# Reshaping an antibody Fv against a DUF4351 domain-containing protein

The target is a DUF4351 domain-containing protein from Sorangium cellulosum: MAEIHEWFEQFKQSIRKEALQEGFKEGLEKGLKEGQIRPLARQFEKKLGRPLSEAEQFVLVERFDRLGLNRLDDVRLELSADALAAWLAEPAAH

The starting Fv, numbered sequentially along each chain, is: VH: EVQLVESGPGLVKPSETLSLTCTVSRFFFIRFFLTWIRQPPGKGLEWIGGIDYSGFPLYSSWAKSRVTISVDTSKNQFSLKLSSVTAADTAVYYCARAFTLILRPGLIIYLWGQGTLVTVSS VL: DIQMTQSPSSLSASVGDRVTITCQSIKSDGIDNVGWYQQKPGKAPKLLIYETSSLHSGVPSRFSGSGSGTDFTLTISSLQPEDFATYYCAGIDSSEGDYTFGQGTKVEIK

Predicted complex (target, then binder):
Amino acid sequence: MAEIHEWFEQFKQSIRKEALQEGFKEGLEKGLKEGQIRPLARQFEKKLGRPLSEAEQFVLVERFDRLGLNRLDDVRLELSADALAAWLAEPAAH
Amino acid sequence: EVQLVESGPGLVKPSETLSLTCTVSRFFFIRFFLTWIRQPPGKGLEWIGGIDYSGFPLYSSWAKSRVTISVDTSKNQFSLKLSSVTAADTAVYYCARAFTLILRPGLIIYLWGQGTLVTVSS
Amino acid sequence: DIQMTQSPSSLSASVGDRVTITCQSIKSDGIDNVGWYQQKPGKAPKLLIYETSSLHSGVPSRFSGSGSGTDFTLTISSLQPEDFATYYCAGIDSSEGDYTFGQGTKVEIK
């Protein structure tokens, strides 16, 4: 009862706190511990012409963990916007 | 490639504290959640809790009174302490990496360590 | 207090069979965040399906997930020798706020 509400509120507060910190630090910080994945996500969004969905954010994180930065950079550079969206949706993609 | 490795004593005496460490190859991703899951021999999976990127711990209802989860990002480690153990705490303990879903709250536990057996015995 | 109920607890099947496993969650307000995990003896679980129906990276297309409300299904369209394992559903228990696994379904060779 109260615990499920508290869990959701605490997760939402953590995300909001992170977003505020990122916005505040935007002009001051490059090379944050999160610097590799955050610039990559923005580059994917620029290529696609839209924000990543929550599911696509998960896929990007999972593929970064498994394939590494260089492979994701190659995919972004080599594929068209439509092909990149399809790549993100394809479970067999590598 | 991100990897998780559990370490700690395989044998713990009753009434003592079970203490495990998970070493994670990278911590610098947004929206990570690091979690502990256990499995008693021959039984199902049981979620213990986890810790998010800001160091905020979450515990399952049964774990709240006995469990502490903490993270040290400078060492790429997070830990589990389970106090006052009994034979019922004998299990394989897994650490894992998850992605948190906010719009429809949930966890995607997509990367698991190999697990470590902890036996509670005199 | 069982939060996710899987059915059946075990089943026997032959290679090539269509296998269906069901999972019933505690009532929730439209949450359909069920995941499915596969575990072989002596191994860590592996993610198969996330968000009810999304296939995880590298998982064969013979696996599929479906469901809504409180009722969810994992289907293996043509069982292969490597699919003999125990399967777990998991999701948020809206009554307790815990992430909860079902009790598991063991798929055995007939």
């Amino acid at each position: 009862m109260a615990e499920i509400h508290e869990w959701f509120e605490q997760f939402k507060q953590s995300i909001r706190k992170e977003a505020l910190q990122e916005g505040f630090k935007e002009g001051l910080e490059k090379g944050l511990k999160e610097g590799q994945i955050r610039p990559l996500a923005r580059q994917f969004e620029k290529k696609l012409g839209r924000p990543l969905s929550e599911a696509e954010q998960f896929v990007l994180v999972e593929r970064f963990d498994r394939l590494g930065l260089n492979r994701l950079d190659d995919v972004r550079l080599e594929l068209s916007a439509d092909a990149l969206a399809a790549w993100l949706a394809e479970p067999a993609a590598h | 490639e991100v990897q998780l490795v559990e370490s700690g004593p395989g044998l713990v005496k009753p009434s003592e504290t079970l203490s495990l460490t998970c070493t994670v190859s990278r911590f610098f991703f947004i929206r990570f959640f690091l979690t502990w899951i256990r499995q008693p021999p021959g039984k199902g999976l049981e979620w213990i809790g986890g810790i998010d990127y800001s160091g905020f711990p979450l515990y399952s209802s049964w774990a709240k009174s006995r469990v502490t989860i903490s993270v040290d990002t400078s060492k790429n480690q997070f830990s589990l302490k389970l106090s006052s153990v009994t034979a019922a705490d004998t299990a394989v303990y897994y650490c894992a990496r998850a992605f948190t879903l906010i719009l429809r709250p949930g966890l995607i536990i997509y990367l698991w360590g190999q697990g470590t057996l902890v036996t509670v015995s005199s | 207090d069982i939060q996710m109920t899987q059915s059946p607890s075990s089943l026997s099947a032959s290679v090539g069979d269509r296998v269906t496993i069901t999972c019933q969650s505690i009532k929730s307000d439209g949450i359909d965040n069920v995941g499915w995990y596969q575990q072989k003896p002596g191994k860590a679980p592996k993610l198969l399906i996330y968000e009810t129906s999304s296939l995880h990276s590298g998982v064969p297309s013979r696996f599929s997930g479906s469901g809504s409300g409180t009722d969810f299904t994992l289907t293996i369209s043509s069982l292969q020798p490597e699919d003999f394992a125990t399967y777990y559903c998991a999701g948020i228990d809206s009554s307790e706020g815990d992430y909860t696994f079902g009790q598991g379904t063991k798929v055995e060779i007939k």

All structures and binding effects described here come from computation rather than measurement.

## 1. Heavy R26W + heavy G106S

Predicted affinity rises with this mutant, which becomes the parent sequence. In CDR-H1, Arg26 only grazes target Phe64 and Asp65, whereas Trp26 rests against target Lys33 and Asp65. Its broad ring plausibly suits the lysine's hydrocarbon stem. Ser106 in CDR-H3 just reaches target Phe8. Nearby, heavy Phe29 gains target Val61, and heavy Ile30 trades target Arg38 for Ile15 and Glu18, while heavy Val2 loses a backbone hydrogen bond. CDR-H1 seems to settle differently, though either swap could be responsible.

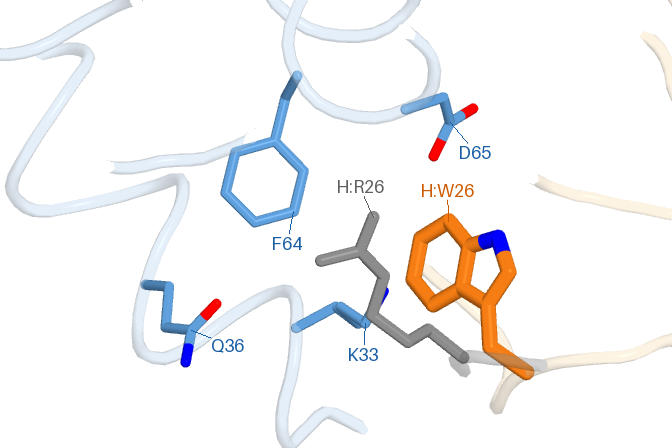
Heavy R26W, with the old side chain gray, the new one orange, and target Lys33, Gln36, Phe64 and Asp65 blue. Each close-up shows one of several predicted models, with close polar atoms joined by dashes; only those that persist from model to model count as bonds in the text.

## 2. Light H56V + light G97Q

This mutant ranks far lower and is dropped. In the parent sequence, His56 of CDR-L2 lies against target Phe58 and Glu62, and Gly97 of CDR-L3 brushes target Ile4. The model cannot place the mutant reliably, so its contacts are unknown. Valine may be a poor substitute for a polar ring that can meet both an aromatic and an acidic neighbor.

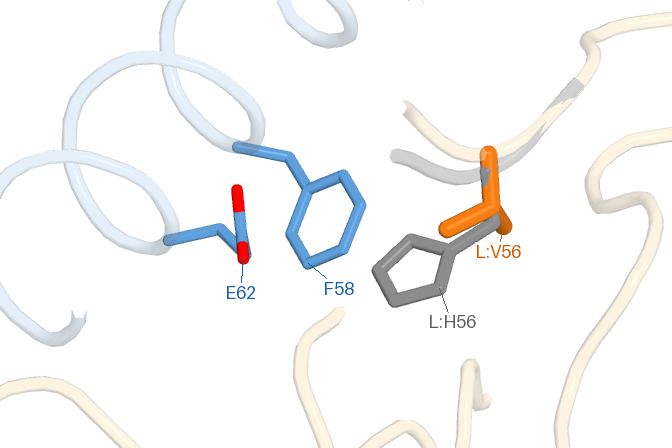
Light H56V, overlaid on the parent's pose, with target Phe58 and Glu62.

## 3. Heavy I102K + light Y99L

These swaps are predicted to diminish binding sharply, so the parent sequence stays. Ile102 in CDR-H3 sits against target Phe11 and Lys12, with a backbone hydrogen bond to target Glu54. Tyr99 in CDR-L3 hardly reaches target Ile4. No dependable complex emerges for the mutant, but a positive charge in a greasy site beside target Lys12 is a plausible liability.

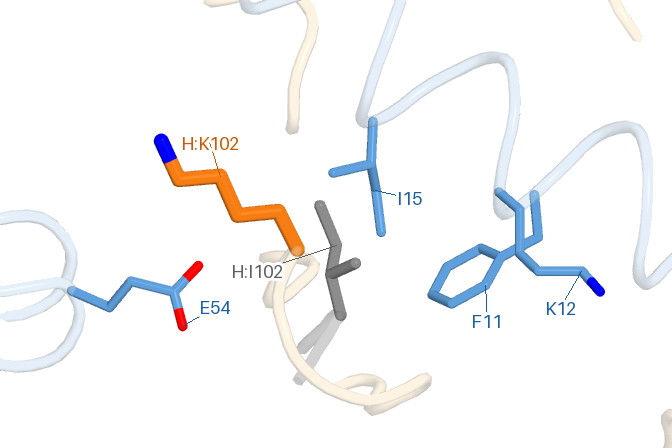
Heavy I102K with target Phe11, Lys12, Ile15 and Glu54.

## 4. Heavy F29Y + heavy F99I

By the model, this mutant is much less likely to bind, and neither swap is kept. Phe29 in CDR-H1 contacts target Glu34, Ile37 and Val61, while Phe99 in CDR-H3 covers target Gln57, Phe58 and Val61. Tyrosine preserves a ring and isoleucine removes one, which casts more suspicion on F99I, although there is no trustworthy structure to check.

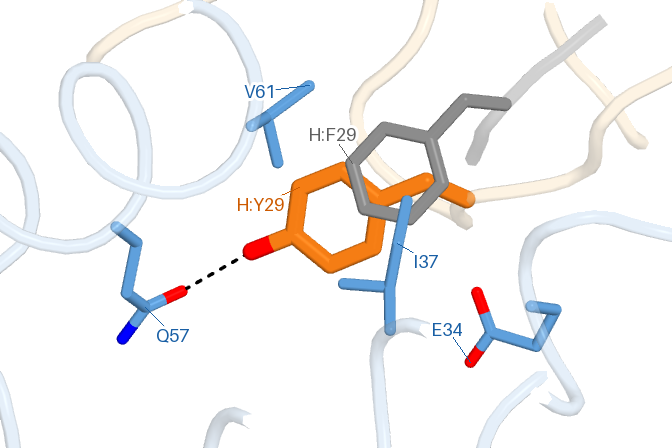
Heavy F29Y with target Glu34, Ile37, Gln57 and Val61.

## 5. Heavy L58Y + light H56I

Predicted affinity falls steeply, leaving the parent sequence in place. Leu58 in CDR-H2 nestles against target Ile4 and Trp7, and light His56 meets target Phe58 and Glu62. The mutant's placement is uncertain. Tyrosine might crowd the leucine's site, or a branched aliphatic residue may again fail to stand in for the histidine.

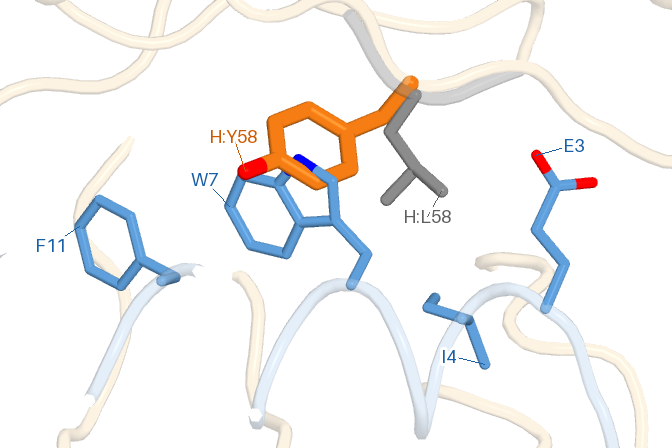
Heavy L58Y, overlaid on the parent's pose, with target Glu3, Ile4, Trp7 and Phe11.

## 6. Heavy L58V + heavy Y110D

The pair ranks far lower and is discarded. Tyr110 in CDR-H3 leans on target Phe58 and Glu62 and hydrogen-bonds to target Asp65. Aspartate would remove the ring and put a negative charge near both acids, a likely penalty. Valine at heavy 58 also has less reach toward target Ile4 and Trp7. Both explanations are inferences, since the model finds no convincing arrangement.

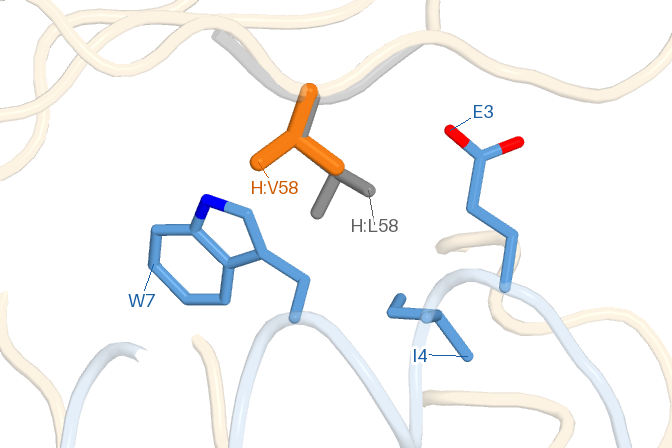
Heavy L58V, overlaid on the parent's pose, with target Glu3, Ile4 and Trp7.

## 7. Heavy F99L + heavy T100Q

Binding becomes far less likely, by the model, and the parent sequence stands. These CDR-H3 neighbors face different target helices: heavy Phe99 meets target Gln57, Phe58 and Val61, and heavy Thr100 fits among target Trp7, Phe8 and Phe11. The mutant yields no reliable geometry. Leucine may cover too little surface, and glutamine may be too long and polar for the aromatic cluster.

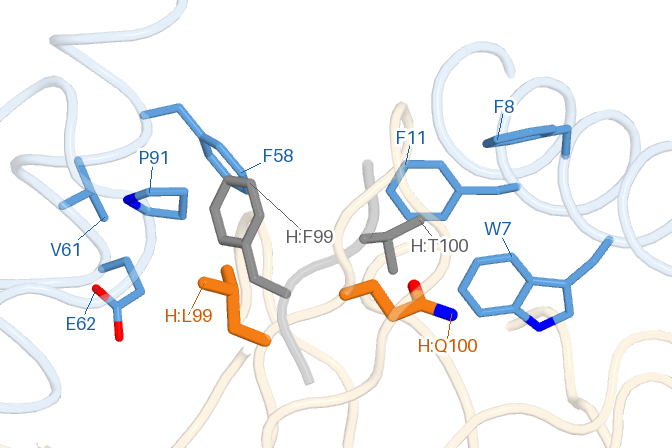
Heavy F99L + heavy T100Q with target Trp7, Phe8, Phe11, Phe58, Val61, Glu62 and Pro91.

## 8. Heavy T100V + light D98S

Together these swaps are predicted to boost binding, and both enter the parent sequence. Heavy Val100 touches the same target residues as threonine: Trp7, Phe8 and Phe11. It keeps the branched shape but exchanges a hydroxyl for a methyl, which should be easier to bury among rings. In CDR-L3, Ser98 skims target Ile4 just as aspartate does, though removing the charge could also contribute.

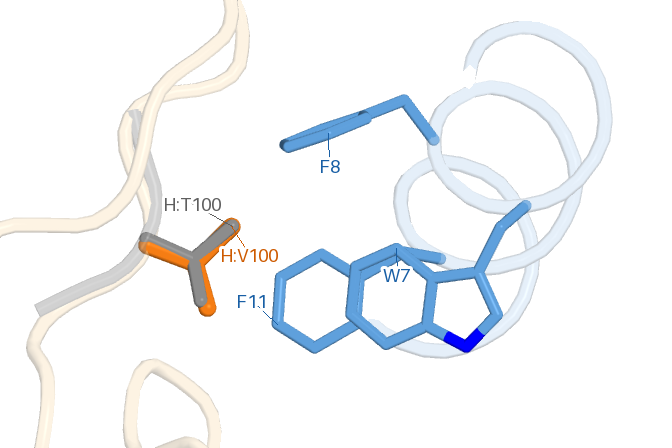
Heavy T100V with target Trp7, Phe8 and Phe11.

## 9. Heavy L103E + light G97N

This mutant ranks higher and takes over as the parent sequence. Where light Gly97 makes only glancing contact, Asn97 presses against target Glu3 and Ile4 and hydrogen-bonds to the Ile4 backbone. That added grip may explain the gain. In CDR-H3, Glu103 keeps leucine's packing and backbone hydrogen bond with target Glu54 but brings like charges together, so its contacts suggest no benefit. Heavy Phe56 loses a backbone hydrogen bond to target Trp7.

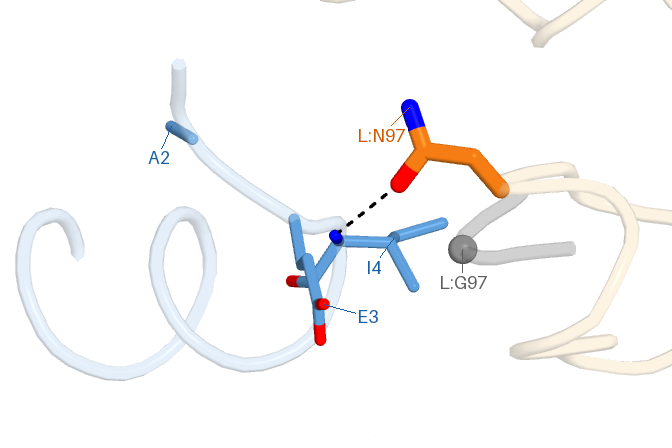
Light G97N with target Ala2, Glu3 and Ile4.

## 10. Heavy P57F + heavy L101N

A large fall in predicted affinity rules out this mutant. Pro57 in CDR-H2 lightly touches target Trp7, and Leu101 in CDR-H3 lies against target Glu54. Replacing proline could alter the loop's shape, while asparagine offers less nonpolar surface than leucine. Without a credible model of the complex, the cause stays open.

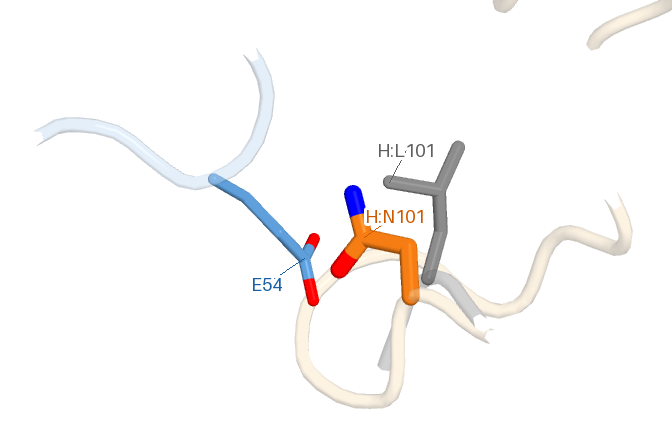
Heavy L101N, overlaid on the parent's pose, with target Glu54.

## 11. Heavy F29Y + light S94Y

The model finds this mutant more likely to bind, and it becomes the parent sequence. In CDR-L3, Tyr94 gives up serine's hydrogen bond to target His5 but spreads across target Ala2, Ile4 and His5. Light Asn97 exchanges packing against target Glu3 for a hydrogen bond to its backbone. Heavy Tyr29 retains target Ile37 and Val61 and adds Glu34. Broader coverage by either tyrosine could account for the gain. Since F29Y is tolerated here, F99I looks the likelier culprit in mutant 4.

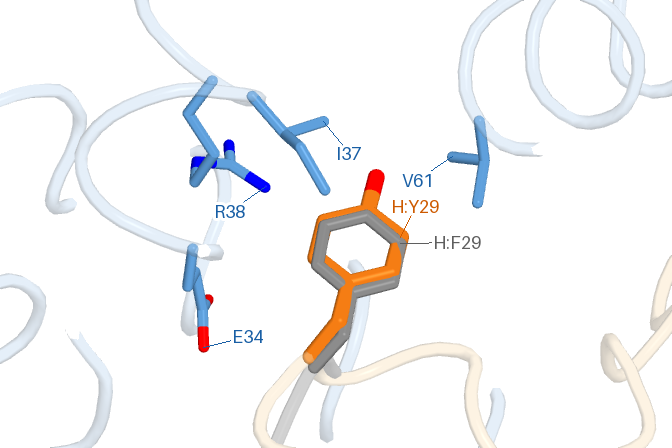
Heavy F29Y with target Glu34, Ile37, Arg38 and Val61.

## 12. Heavy W26R + heavy D52V

Predicted affinity is about unchanged, so the parent sequence is retained. Heavy Trp26 spans target Lys33, Ile37 and Phe64; arginine keeps Phe64 and forms a salt bridge with target Asp65. In CDR-H2, Val52 loses aspartate's hydrogen bond to target Trp7 but packs against both Trp7 and Phe11, while the backbones of heavy Phe56 and Pro57 pick up hydrogen bonds to that tryptophan. Gains and losses appear to cancel.

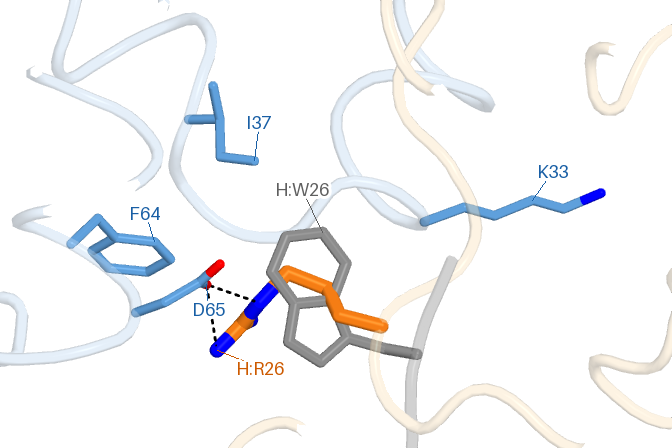
Heavy W26R with target Lys33, Ile37, Phe64 and Asp65.

## 13. Heavy F99L + heavy I102Y

This combination ranks far lower and is set aside. Heavy Leu99 holds target Phe58 and Val61 but loses Gln57. Heavy Tyr102 keeps isoleucine's contacts and adds packing against target Glu54. Elsewhere, heavy Phe28 leaves target Lys30, and heavy Asp52 loses its hydrogen bond to target Trp7. These modest changes do not fully explain so large a drop. Tyrosine may fit awkwardly, but every mutant lacking heavy Phe99 fares badly, suggesting that its ring matters.

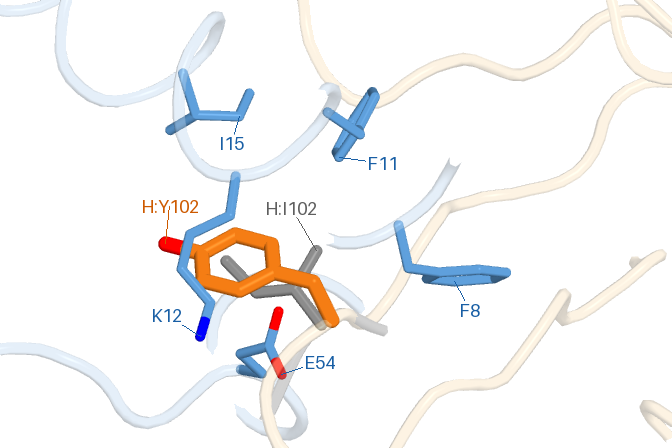
Heavy I102Y with target Phe8, Phe11, Lys12, Ile15 and Glu54.

## 14. Heavy I30L + heavy L111D

The two swaps are predicted to diminish binding and are not carried forward. Leu30 in CDR-H1 meets target Ile15 and Glu18, as isoleucine does. In CDR-H3, Asp111 loses leucine's faint contact with target Asp65, and neighboring heavy Tyr110 loses its hydrogen bond to that residue. Heavy Trp26 also slips off target Phe64. Repulsion between the new aspartate and target Asp65 could be unsettling this edge.

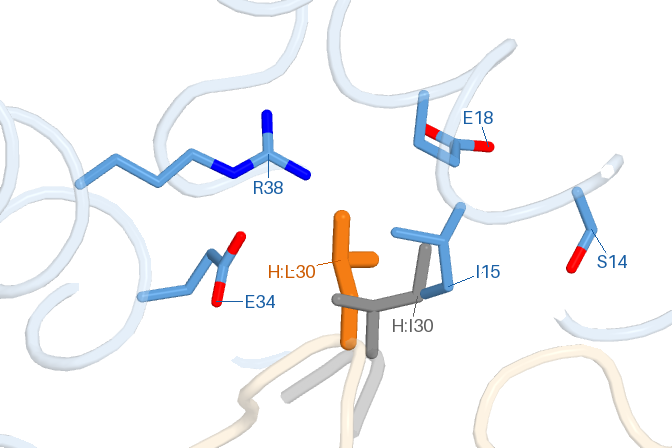
Heavy I30L with target Ser14, Ile15, Glu18, Glu34 and Arg38.

## 15. Heavy W26R + light S54N

This mutant ranks about level with the parent sequence, which stays. Heavy Arg26 again trades contact with target Lys33 and Ile37 for a salt bridge to target Asp65. Asn54 in CDR-L2 just brushes target Ala55, where serine has no lasting contact. In this background, charge pairing and aromatic packing seem to be comparable options at heavy 26.

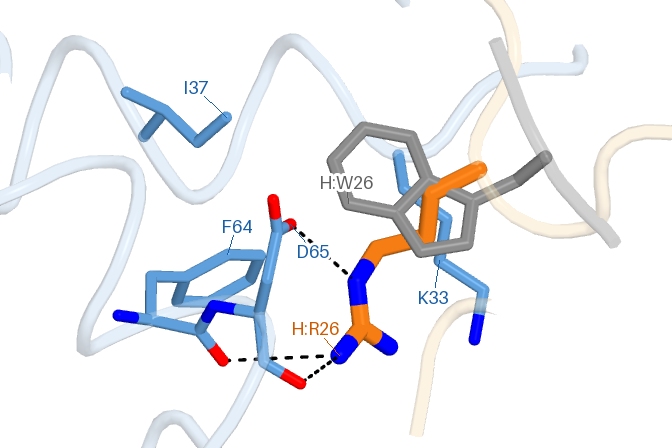
Heavy W26R beside target Lys33, Ile37, Phe64 and Asp65.

## 16. Heavy Y29Q + heavy D52G

Predicted affinity falls, and both swaps are left behind. Heavy Gln29 keeps target Val61 but loses Glu34 and Ile37. Heavy Gly52, lacking a side chain, gives up the packing and hydrogen bond with target Trp7. Heavy Tyr53 gains a hydrogen bond and packing with target Glu18, but apparently cannot make up for the lost coverage.

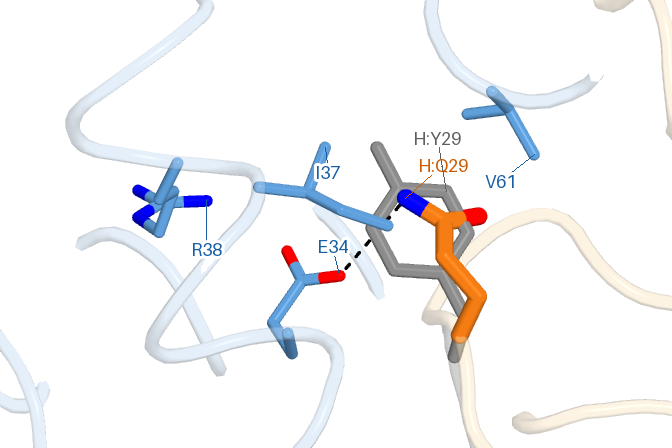
Heavy Y29Q with target Glu34, Ile37, Arg38 and Val61.

## 17. Heavy E103D + heavy P105I

By the model, this mutant is less likely to bind, so it is not adopted. In CDR-H3, Asp103 keeps the same interactions with target Glu54, including the close like charge, and Ile105 rests on target Phe8 as proline does. The direct contacts therefore do not explain the result. A change in loop shape might, since heavy Arg31 loses packing against target Glu54 and heavy Asp52 loses its hydrogen bond to target Trp7, although other contacts form.

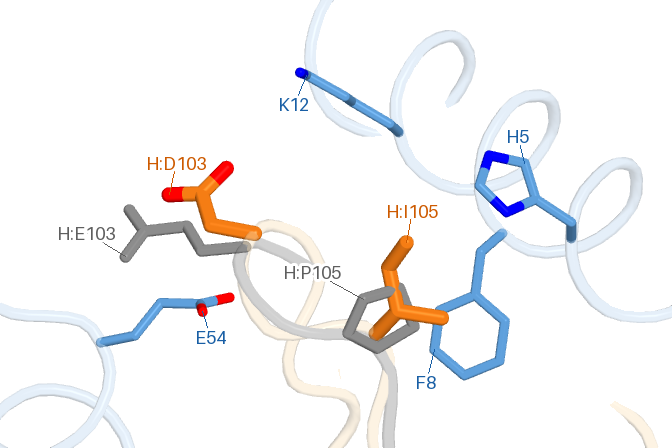
Heavy E103D + heavy P105I with target His5, Phe8, Lys12 and Glu54.

## The resulting design

Mutant 11 is the best overall, ranking far higher than the start with a confidently predicted interface. It carries heavy R26W + F29Y + T100V + L103E + G106S and light S94Y + G97N + D98S.

Its sequence is: VH: EVQLVESGPGLVKPSETLSLTCTVSWFFYIRFFLTWIRQPPGKGLEWIGGIDYSGFPLYSSWAKSRVTISVDTSKNQFSLKLSSVTAADTAVYYCARAFVLIERPSLIIYLWGQGTLVTVSS VL: DIQMTQSPSSLSASVGDRVTITCQSIKSDGIDNVGWYQQKPGKAPKLLIYETSSLHSGVPSRFSGSGSGTDFTLTISSLQPEDFATYYCAGIDYSENSYTFGQGTKVEIK

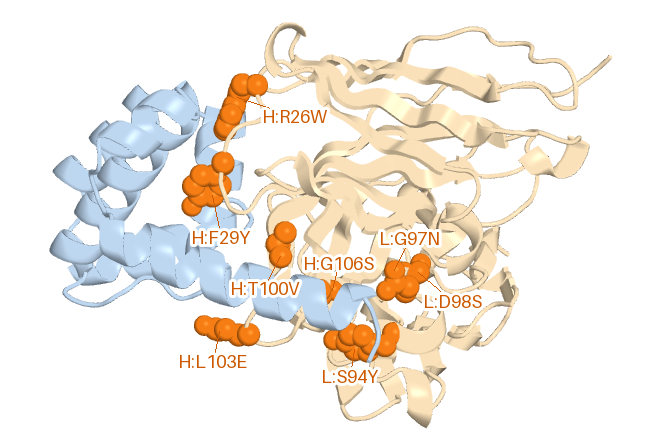
The whole final complex, with the target pale blue, the binder pale orange, and side chains that differ from the start as orange spheres.

## What this target wants from a binder

Because the swaps come in pairs, preferences at single positions are inferences. The predictions favor nonpolar side chains along the target helix bearing Ile4, Trp7, Phe8, Phe11 and Ile15: a compact valine at heavy 100, isoleucine at heavy 102 and leucine at heavy 58. At the start of that helix, they favor a broad ring at light 94 and a hydrogen-bonding amide at light 97.

Around target Phe58, Val61 and Glu62, the model prefers rings, namely heavy Phe99, heavy Tyr110 and light His56. An aromatic residue at heavy 29 links target Val61 to Ile37, while heavy 26 accepts tryptophan or arginine. Polar anchors complete the modelled interface: heavy Arg31 and Arg97 form salt bridges with target Glu54 and Asp65, respectively, and the backbone at heavy 102 and 103 hydrogen-bonds to target Glu54.

The predictions disfavor mutants that strip out those rings, put long polar or charged side chains at heavy 100 or 102, replace heavy Pro57 or Pro105, or place aspartate near target Asp65. Charge alone is an imperfect guide, however, since the model tolerates heavy Glu103 beside target Glu54.